# Designing a nanobody against a Dysgonomonas DUF5018 protein

The target was a DUF5018 domain-containing protein from Dysgonomonas. The binding site spanned strands and loops, with a tyrosine and an isoleucine offering hydrophobic surface among more polar neighbors.

Target sequence: MKKLIYTIFILAGCILLNNCSTPDDDIDADLALNQADKITRFRVYKNINEFYDATISHDDTTIVLSLPANMGLDKLQPEVIVSENAKVSPSSGAIQSFITPPVIYKVVAQDGTHIREYKVTVNNNLN

The starting binder was a 113-residue nanobody (VHH): DVQLVESGGGLVQPGGSLRLSCAASESIASTIPMAWYRQGPGEQRELVAVIITEPFTLYADSVKGRFTISRDNAKNMVYLLMSNLRPEDTAVYYCNRDGKTPWGQGTQVTVSS

Numbering is sequential along each chain and follows no antibody scheme. All structures, and all gains, losses and neutral effects, were computational estimates rather than measurements.

In the starting model, the binder met the target through framework residue Leu47, Pro33 in CDR1, Asp98 in CDR3, and Val50, Ile52, Phe56 and Leu58 in CDR2. Each step made one substitution in the best design so far, called the parent sequence, and was compared with it.

## CDR2 along the target's strands and loops

Step 1 was Thr53Pro in CDR2, where the threonine only grazed target Ser92 and Gly93. According to the prediction, it made the binder worse at holding the target, and Thr53 stayed. The variant could not be placed reliably. Proline restricts the backbone and removes both an amide hydrogen and the hydroxyl, any of which may have mattered here.

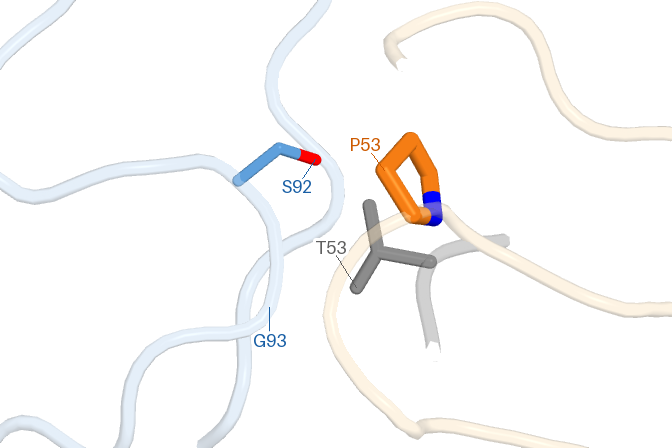
Thr53Pro beside target Ser92 and Gly93, with the old side chain gray, the new one orange and target residues blue. In every panel, a dashed line is a polar contact in that particular model; the text counts only contacts that most of the models share.

Step 2, Phe56Tyr, added a hydroxyl to a CDR2 ring that lay against target Gln77 and Gly93. When it was introduced, the modelled complex was tighter, and Tyr56 entered the parent sequence. The tyrosine kept that packing and formed a hydrogen bond to the backbone of Gln77, which probably helped seat the ring on this fairly polar surface.

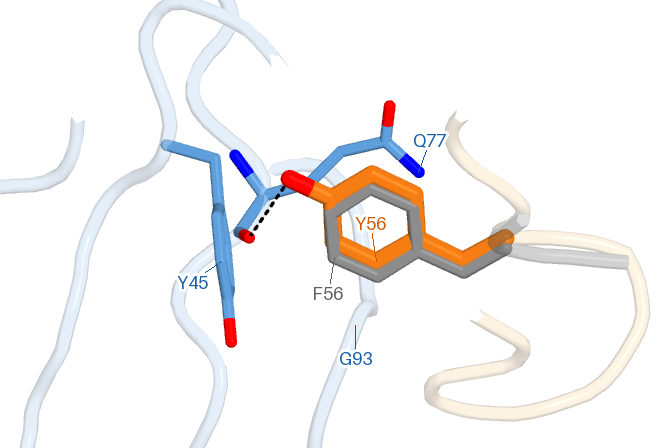
Phe56Tyr with target Tyr45, Gln77 and Gly93.

Step 3 was Leu58Thr, at a CDR2 leucine resting on target Tyr45 and Ile48. After this substitution, the binder was predicted to hold on far more loosely than the parent sequence, so Leu58 remained. No dependable binding arrangement emerged. Threonine is shorter and more polar, and likely could not cover the hydrophobic patch formed by those target side chains.

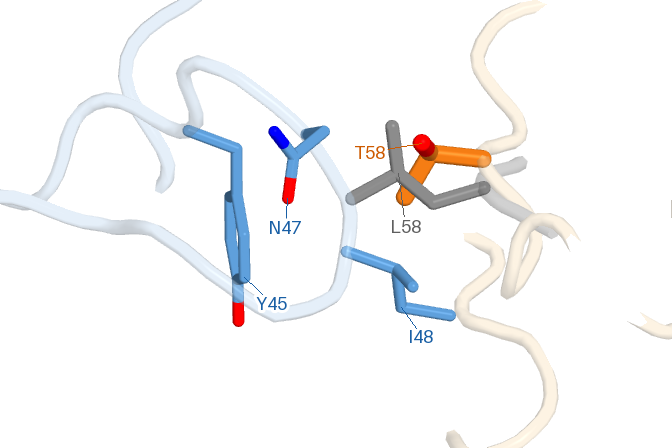
Leu58Thr with target Tyr45, Asn47 and Ile48.

## The binder loops around target Gln77, Glu79 and Arg41

Step 4, Pro33Lys, replaced a CDR1 proline that leaned on target Glu79. The binder bearing it was computed to engage the target far less tightly than the parent sequence and was set aside. A lysine near a glutamate can form a salt bridge, but the model gave no trustworthy complex. In this background, the loop may have depended on the proline's rigidity.

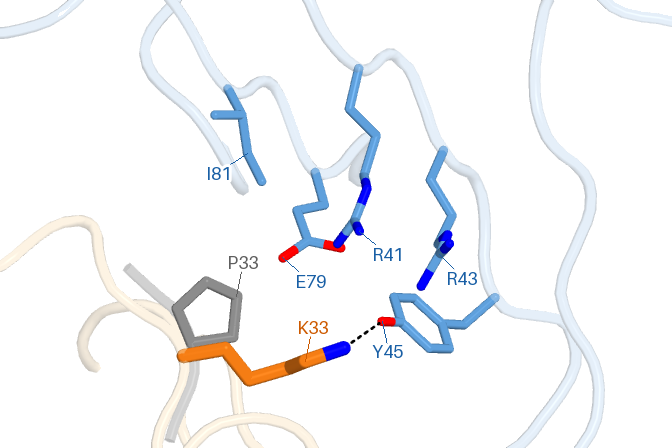
Pro33Lys with target Arg41, Arg43, Tyr45, Glu79 and Ile81.

Step 5 was Tyr56Thr, at the CDR2 ring that covered target Gln77 and Gly93 and bonded to the Gln77 backbone. The prediction had the binder becoming much worse at holding the target, and Tyr56 was retained. The variant's placement was uncertain. Threonine also carries a hydroxyl, but presumably lacked the reach and nonpolar surface to fill this spot.

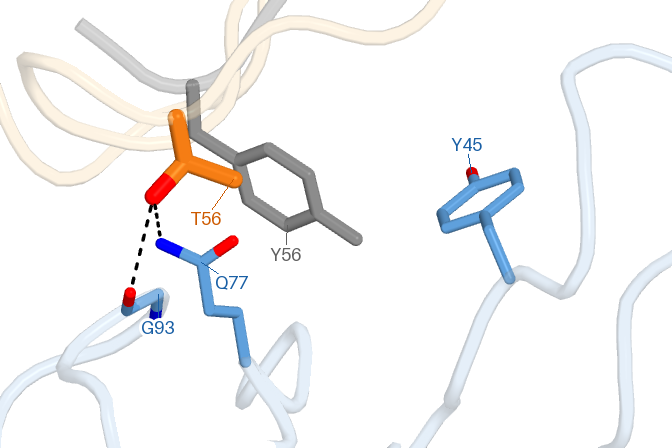
Tyr56Thr with target Tyr45, Gln77 and Gly93.

Step 6, Ile52Met, changed the CDR2 residue nestled against target Tyr45 and Glu79. With methionine introduced, the computed complex was far weaker, so the parent sequence stood. There was no reliable structure from which to read new contacts. Both residues are hydrophobic and similar in size, which suggested that isoleucine's stiff, branched shape mattered.

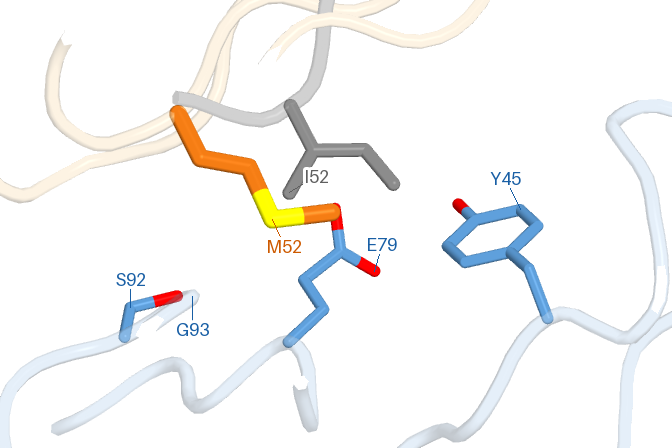
Ile52Met with target Tyr45, Glu79, Ser92 and Gly93.

Step 7 was Asp98Asn in CDR3, where the aspartate formed a salt bridge with target Arg41. Afterward, the binder was expected to hold on much more loosely than the parent sequence, and Asp98 was kept. The asparagine found no lasting contact with the target. Because it preserves aspartate's shape while removing the charge, lost electrostatic attraction was a plausible cause in this background.

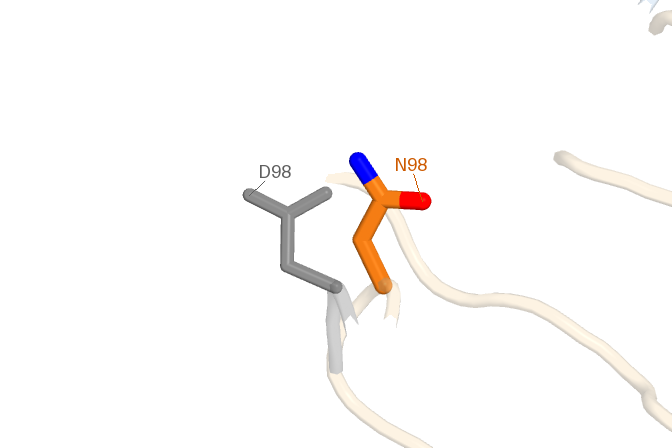
Asp98Asn, with the old binder laid onto the new pose and no target residue close enough to draw.

## CDR1 and the neighboring edge of CDR2

Step 8, Ala29Pro, altered a CDR1 alanine that had no persistent contact with the target. The binder bearing it was predicted to engage the target more tightly than the parent sequence, and Pro29 was carried forward. The proline made no stable contact either, and binder Pro33 lost its packing against target Glu79, so the contacts did not explain the gain. A stiffer or reshaped CDR1 was one possibility.

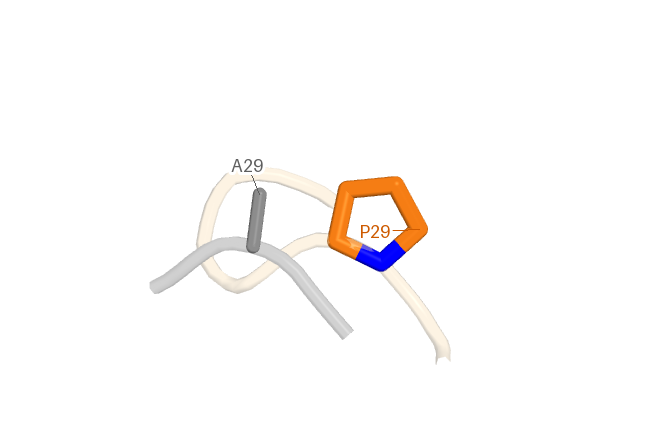
Ala29Pro, with no target residue close enough to draw.

Step 9 repeated Pro33Lys, now that Pro33 only brushed target Arg41, Glu79 and Ile81. According to the prediction, it left the binder no better or worse at holding the target, and it was not adopted. Lys33 formed a salt bridge with Glu79 but sat near the positive charges of target Arg41 and Arg43, while binder Asp98 lost its bridge to Arg41. These effects may have cancelled. Only Pro29 distinguished this background from that of step 4, so a nearby residue had apparently changed the cost of the same substitution.

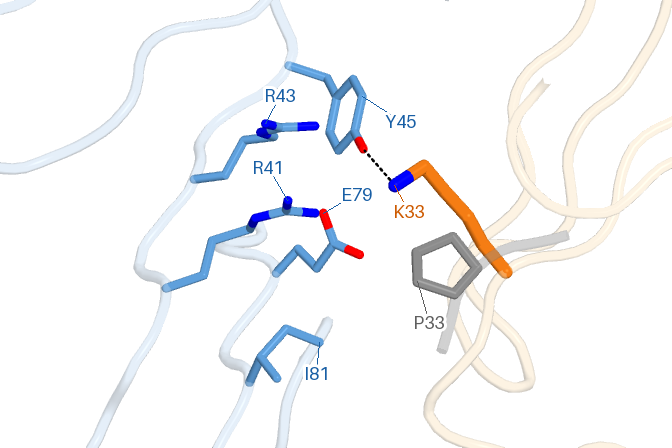
Pro33Lys among target Arg41, Arg43, Tyr45, Glu79 and Ile81.

Step 10 was Ile52Phe, at the CDR2 isoleucine still in contact with target Tyr45 and Glu79. When the ring was introduced, the predicted complex was much weaker, and Ile52 stayed. The binder had no well-defined position on the target. A large, flat side chain probably could not fit the space that isoleucine occupied.

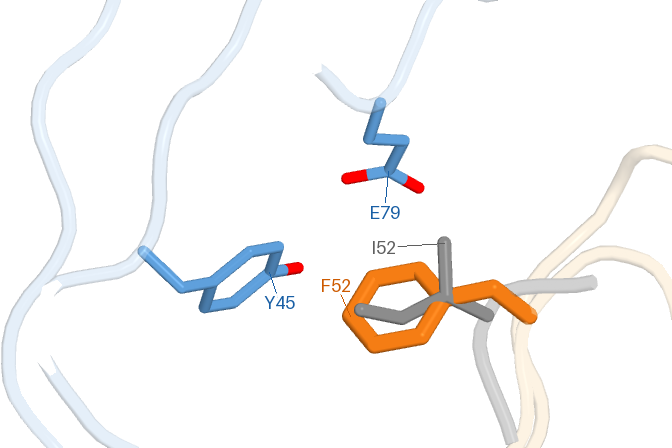
Ile52Phe, with the variant laid onto the earlier design's pose beside target Tyr45 and Glu79.

Step 11, Thr31Val, exchanged a hydroxyl for a methyl group on a CDR1 residue that lightly touched target Ile81. After the exchange, the modelled binder held on more loosely than the parent sequence, which kept Thr31. Valine made no consistent target contact. So faint a contact explained little, though the hydroxyl may have supported the loop's shape or its interaction with water.

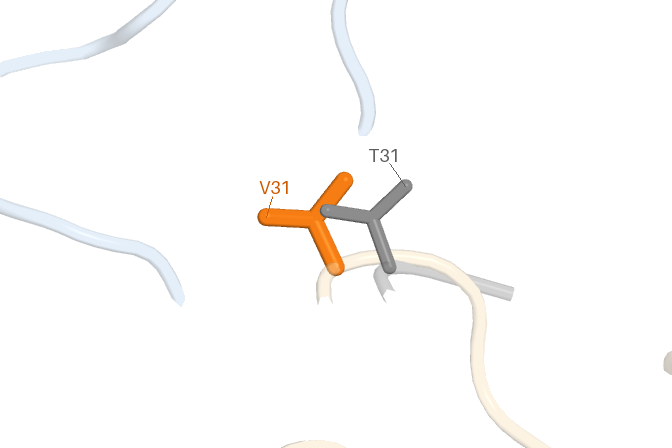
Thr31Val, with no target residue near enough to be shown.

## CDR2 against target Gln77 and the Ser92 loop

Step 12 was Tyr56Leu, replacing the ring that lay on target Gln77 and Gly93 and hydrogen-bonded to the Gln77 backbone. The binder bearing leucine was computed to engage the target more tightly than the parent sequence, and Leu56 was adopted. Leucine gave up the hydrogen bond but kept the packing and also reached target Glu79. Binder Pro55 settled onto Gly93, while the salt bridge from binder Asp98 to target Arg41 disappeared. The compact, branched side chain likely let CDR2 sit more snugly, outweighing the lost polar interactions.

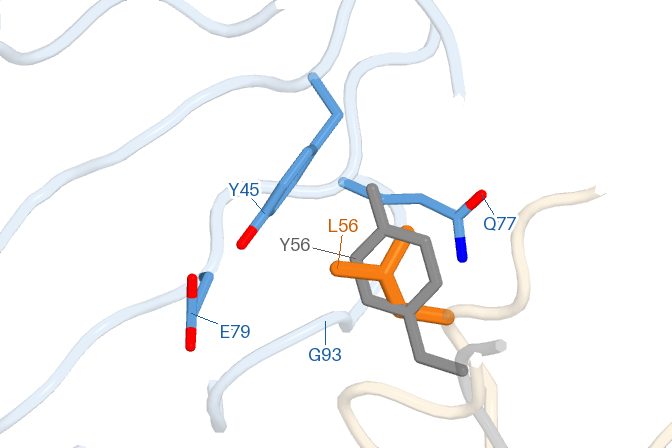
Tyr56Leu with target Tyr45, Gln77, Glu79 and Gly93.

Step 13, Thr53Leu, changed a threonine that by now pressed against target Ser92 and hydrogen-bonded to its backbone. In the prediction, this made the binder far worse at holding the target, so Thr53 remained. Leucine still touched Ser92, but the hydrogen bond was gone. Together with the proline result, this suggested that a small, hydroxyl-bearing residue suited the edge of the target loop.

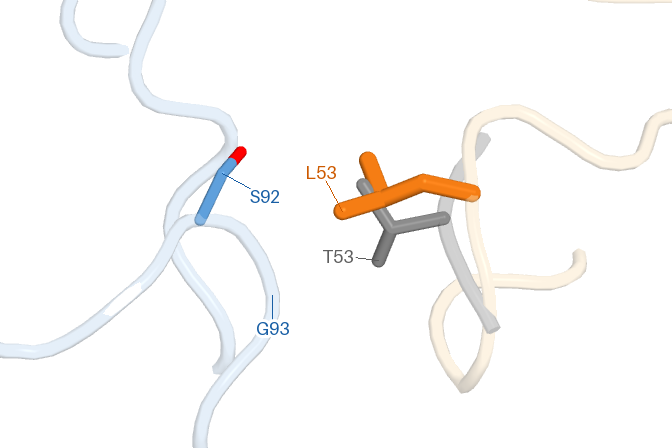
Thr53Leu with target Ser92 and Gly93.

Step 14 was Pro55Thr, at a proline that rested on target Gly93 and hydrogen-bonded through its own backbone to target Gln77. With threonine introduced, the complex was about equal in predicted strength, and the parent sequence kept Pro55. Thr55 preserved the bond to Gln77 and traded the packing for a hydrogen bond to the Gly93 backbone. Binder Thr53 meanwhile lost its bond to target Ser92, so the gains and losses may have balanced.

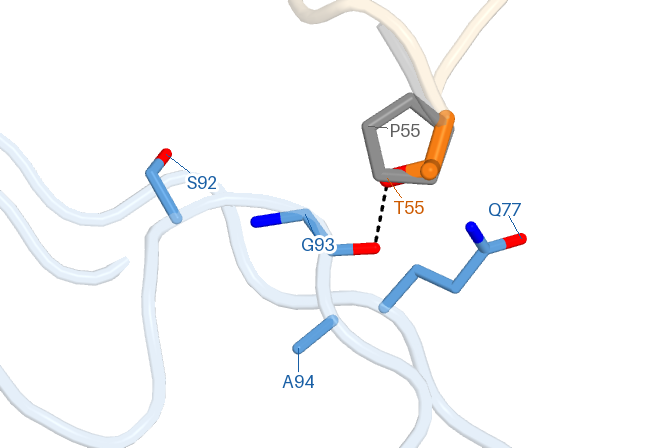
Pro55Thr with target Gln77, Ser92, Gly93 and Ala94.

## CDR2 around target Tyr45 and Ile48

Step 15, Tyr59Asn, replaced a CDR2 tyrosine that only skimmed target Ile48. After this substitution, the binder was expected to hold on about as tightly as the parent sequence, which was left unchanged. Asparagine's contact with Ile48 was similarly faint. Binder Leu58 gained packing against target Asn47, and binder Thr53 lost its hydrogen bond to target Ser92. Position 59 seemed peripheral enough to do without its ring.

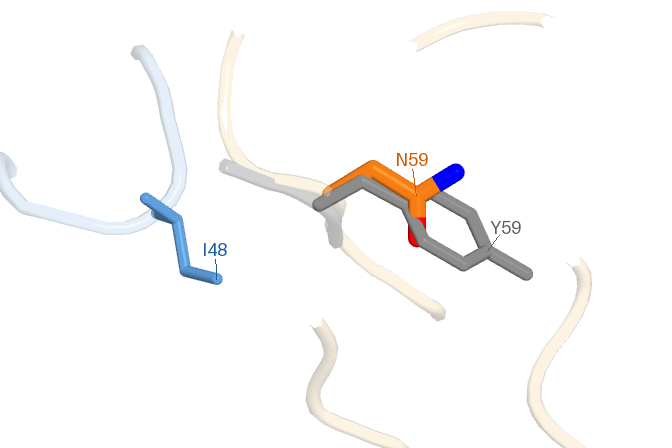
Tyr59Asn beside target Ile48.

Step 16 was Leu58Tyr, at the leucine spanning target Tyr45 and Ile48. The binder bearing it was predicted to engage the target far less tightly than the parent sequence and was dropped. No convincing bound arrangement was found. Since the smaller threonine had also fared badly, this patch appeared to prefer a medium-sized, fully nonpolar partner.

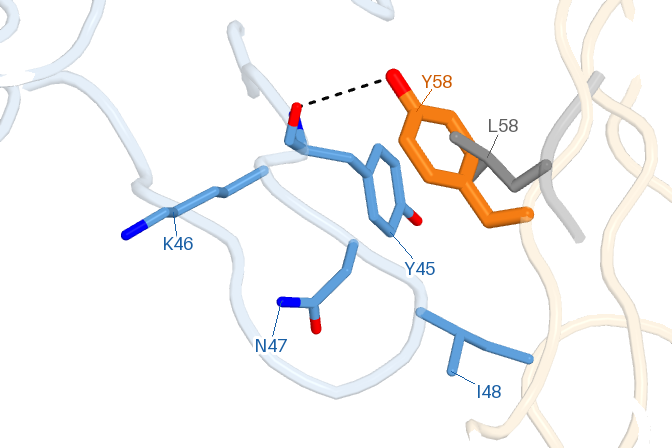
Leu58Tyr with target Tyr45, Lys46, Asn47 and Ile48.

Step 17, Ile52Leu, moved the branch point of the side chain lying against target Tyr45 and Glu79. According to the prediction, it made the binder much worse at holding the target, and Ile52 was retained. Leucine touched Tyr45 but no longer Glu79, and binder Thr53 lost both its packing and its hydrogen bond with target Ser92. Taken with methionine and phenylalanine, this suggested that branching at the beta carbon filled the site and helped position the next residue.

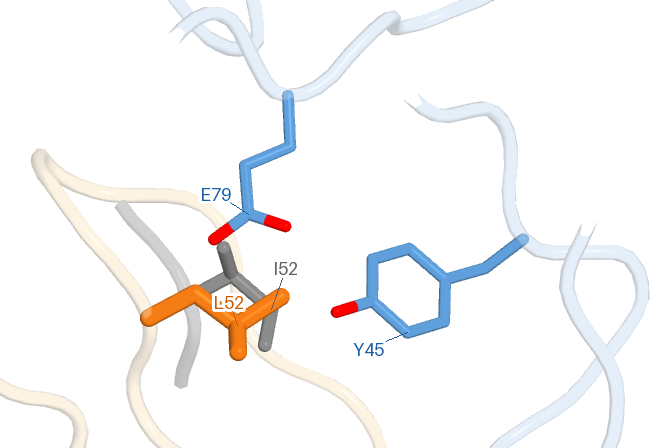
Ile52Leu with target Tyr45 and Glu79.

Step 18 was Leu56Met, at the leucine contacting target Gln77, Glu79 and Gly93. When it was introduced, the modelled complex was far weaker, so Leu56 stayed. Methionine kept Gln77 and Gly93 but touched target Tyr45 in place of Glu79. Binder Thr53 lost its bond to target Ser92, and binder Pro55 no longer rested on Gly93. The longer, unbranched chain probably unseated this stretch of CDR2.

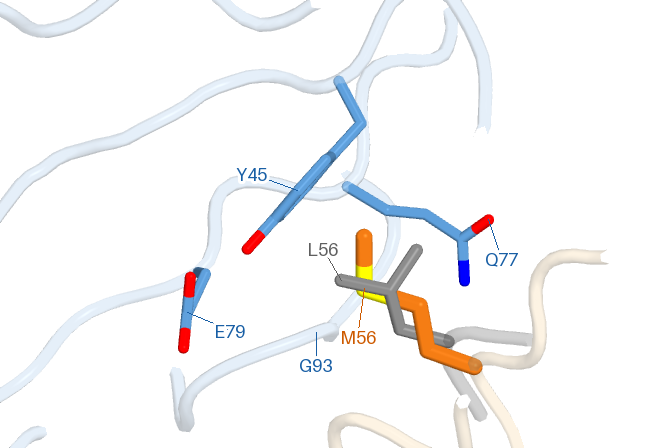
Leu56Met with target Tyr45, Gln77, Glu79 and Gly93.

## The whole interface

The best design overall came from step 12. It differed from the start by Ala29Pro and Phe56Leu, the latter reached by way of tyrosine. It was predicted to bind far better than the starting nanobody, and its interface was modelled with confidence.

Final sequence: DVQLVESGGGLVQPGGSLRLSCAASESIPSTIPMAWYRQGPGEQRELVAVIITEPLTLYADSVKGRFTISRDNAKNMVYLLMSNLRPEDTAVYYCNRDGKTPWGQGTQVTVSS

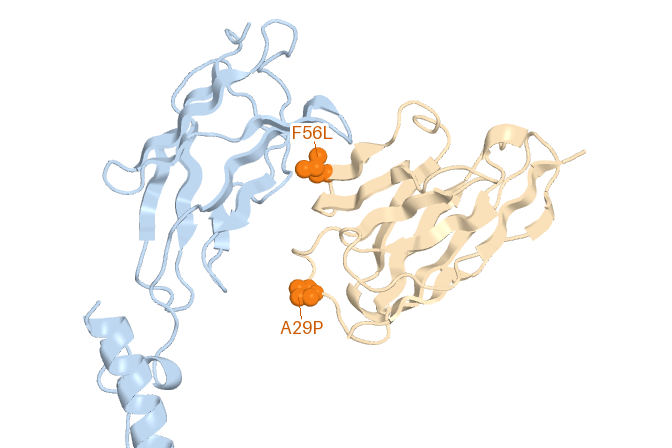
The whole final complex, with the target pale blue, the binder pale orange and the side chains that differ from the start as orange spheres.

The predictions favored an interface carried by closely fitted aliphatic side chains, mostly in CDR2. Binder Leu47, Val50 and Leu58 covered target Ile48, although positions 47 and 50 were never varied. Binder Leu58 and Ile52 shared target Tyr45, Ile52 also met target Glu79, and Leu56 lay across target Gln77, Glu79 and Gly93. Among the residues tried, isoleucine was preferred at 52 and leucine at 56 and 58.

At the polar edge, the models favored threonine at binder position 53, bonded to the backbone of target Ser92, and accepted proline or threonine at 55, whose backbone bonded to target Gln77. They also preferred binder Pro29, Thr31 and Asp98, although none made a firm target contact in the final complex. Position 59 tolerated asparagine, and lysine at 33 was neutral at best.

The predictions argued against polar replacements at 58, proline or leucine at 53, and threonine or methionine at 56. Above all, they argued against treating hydrophobic residues as interchangeable, since at position 52 even leucine in place of isoleucine brought a large loss in predicted binding.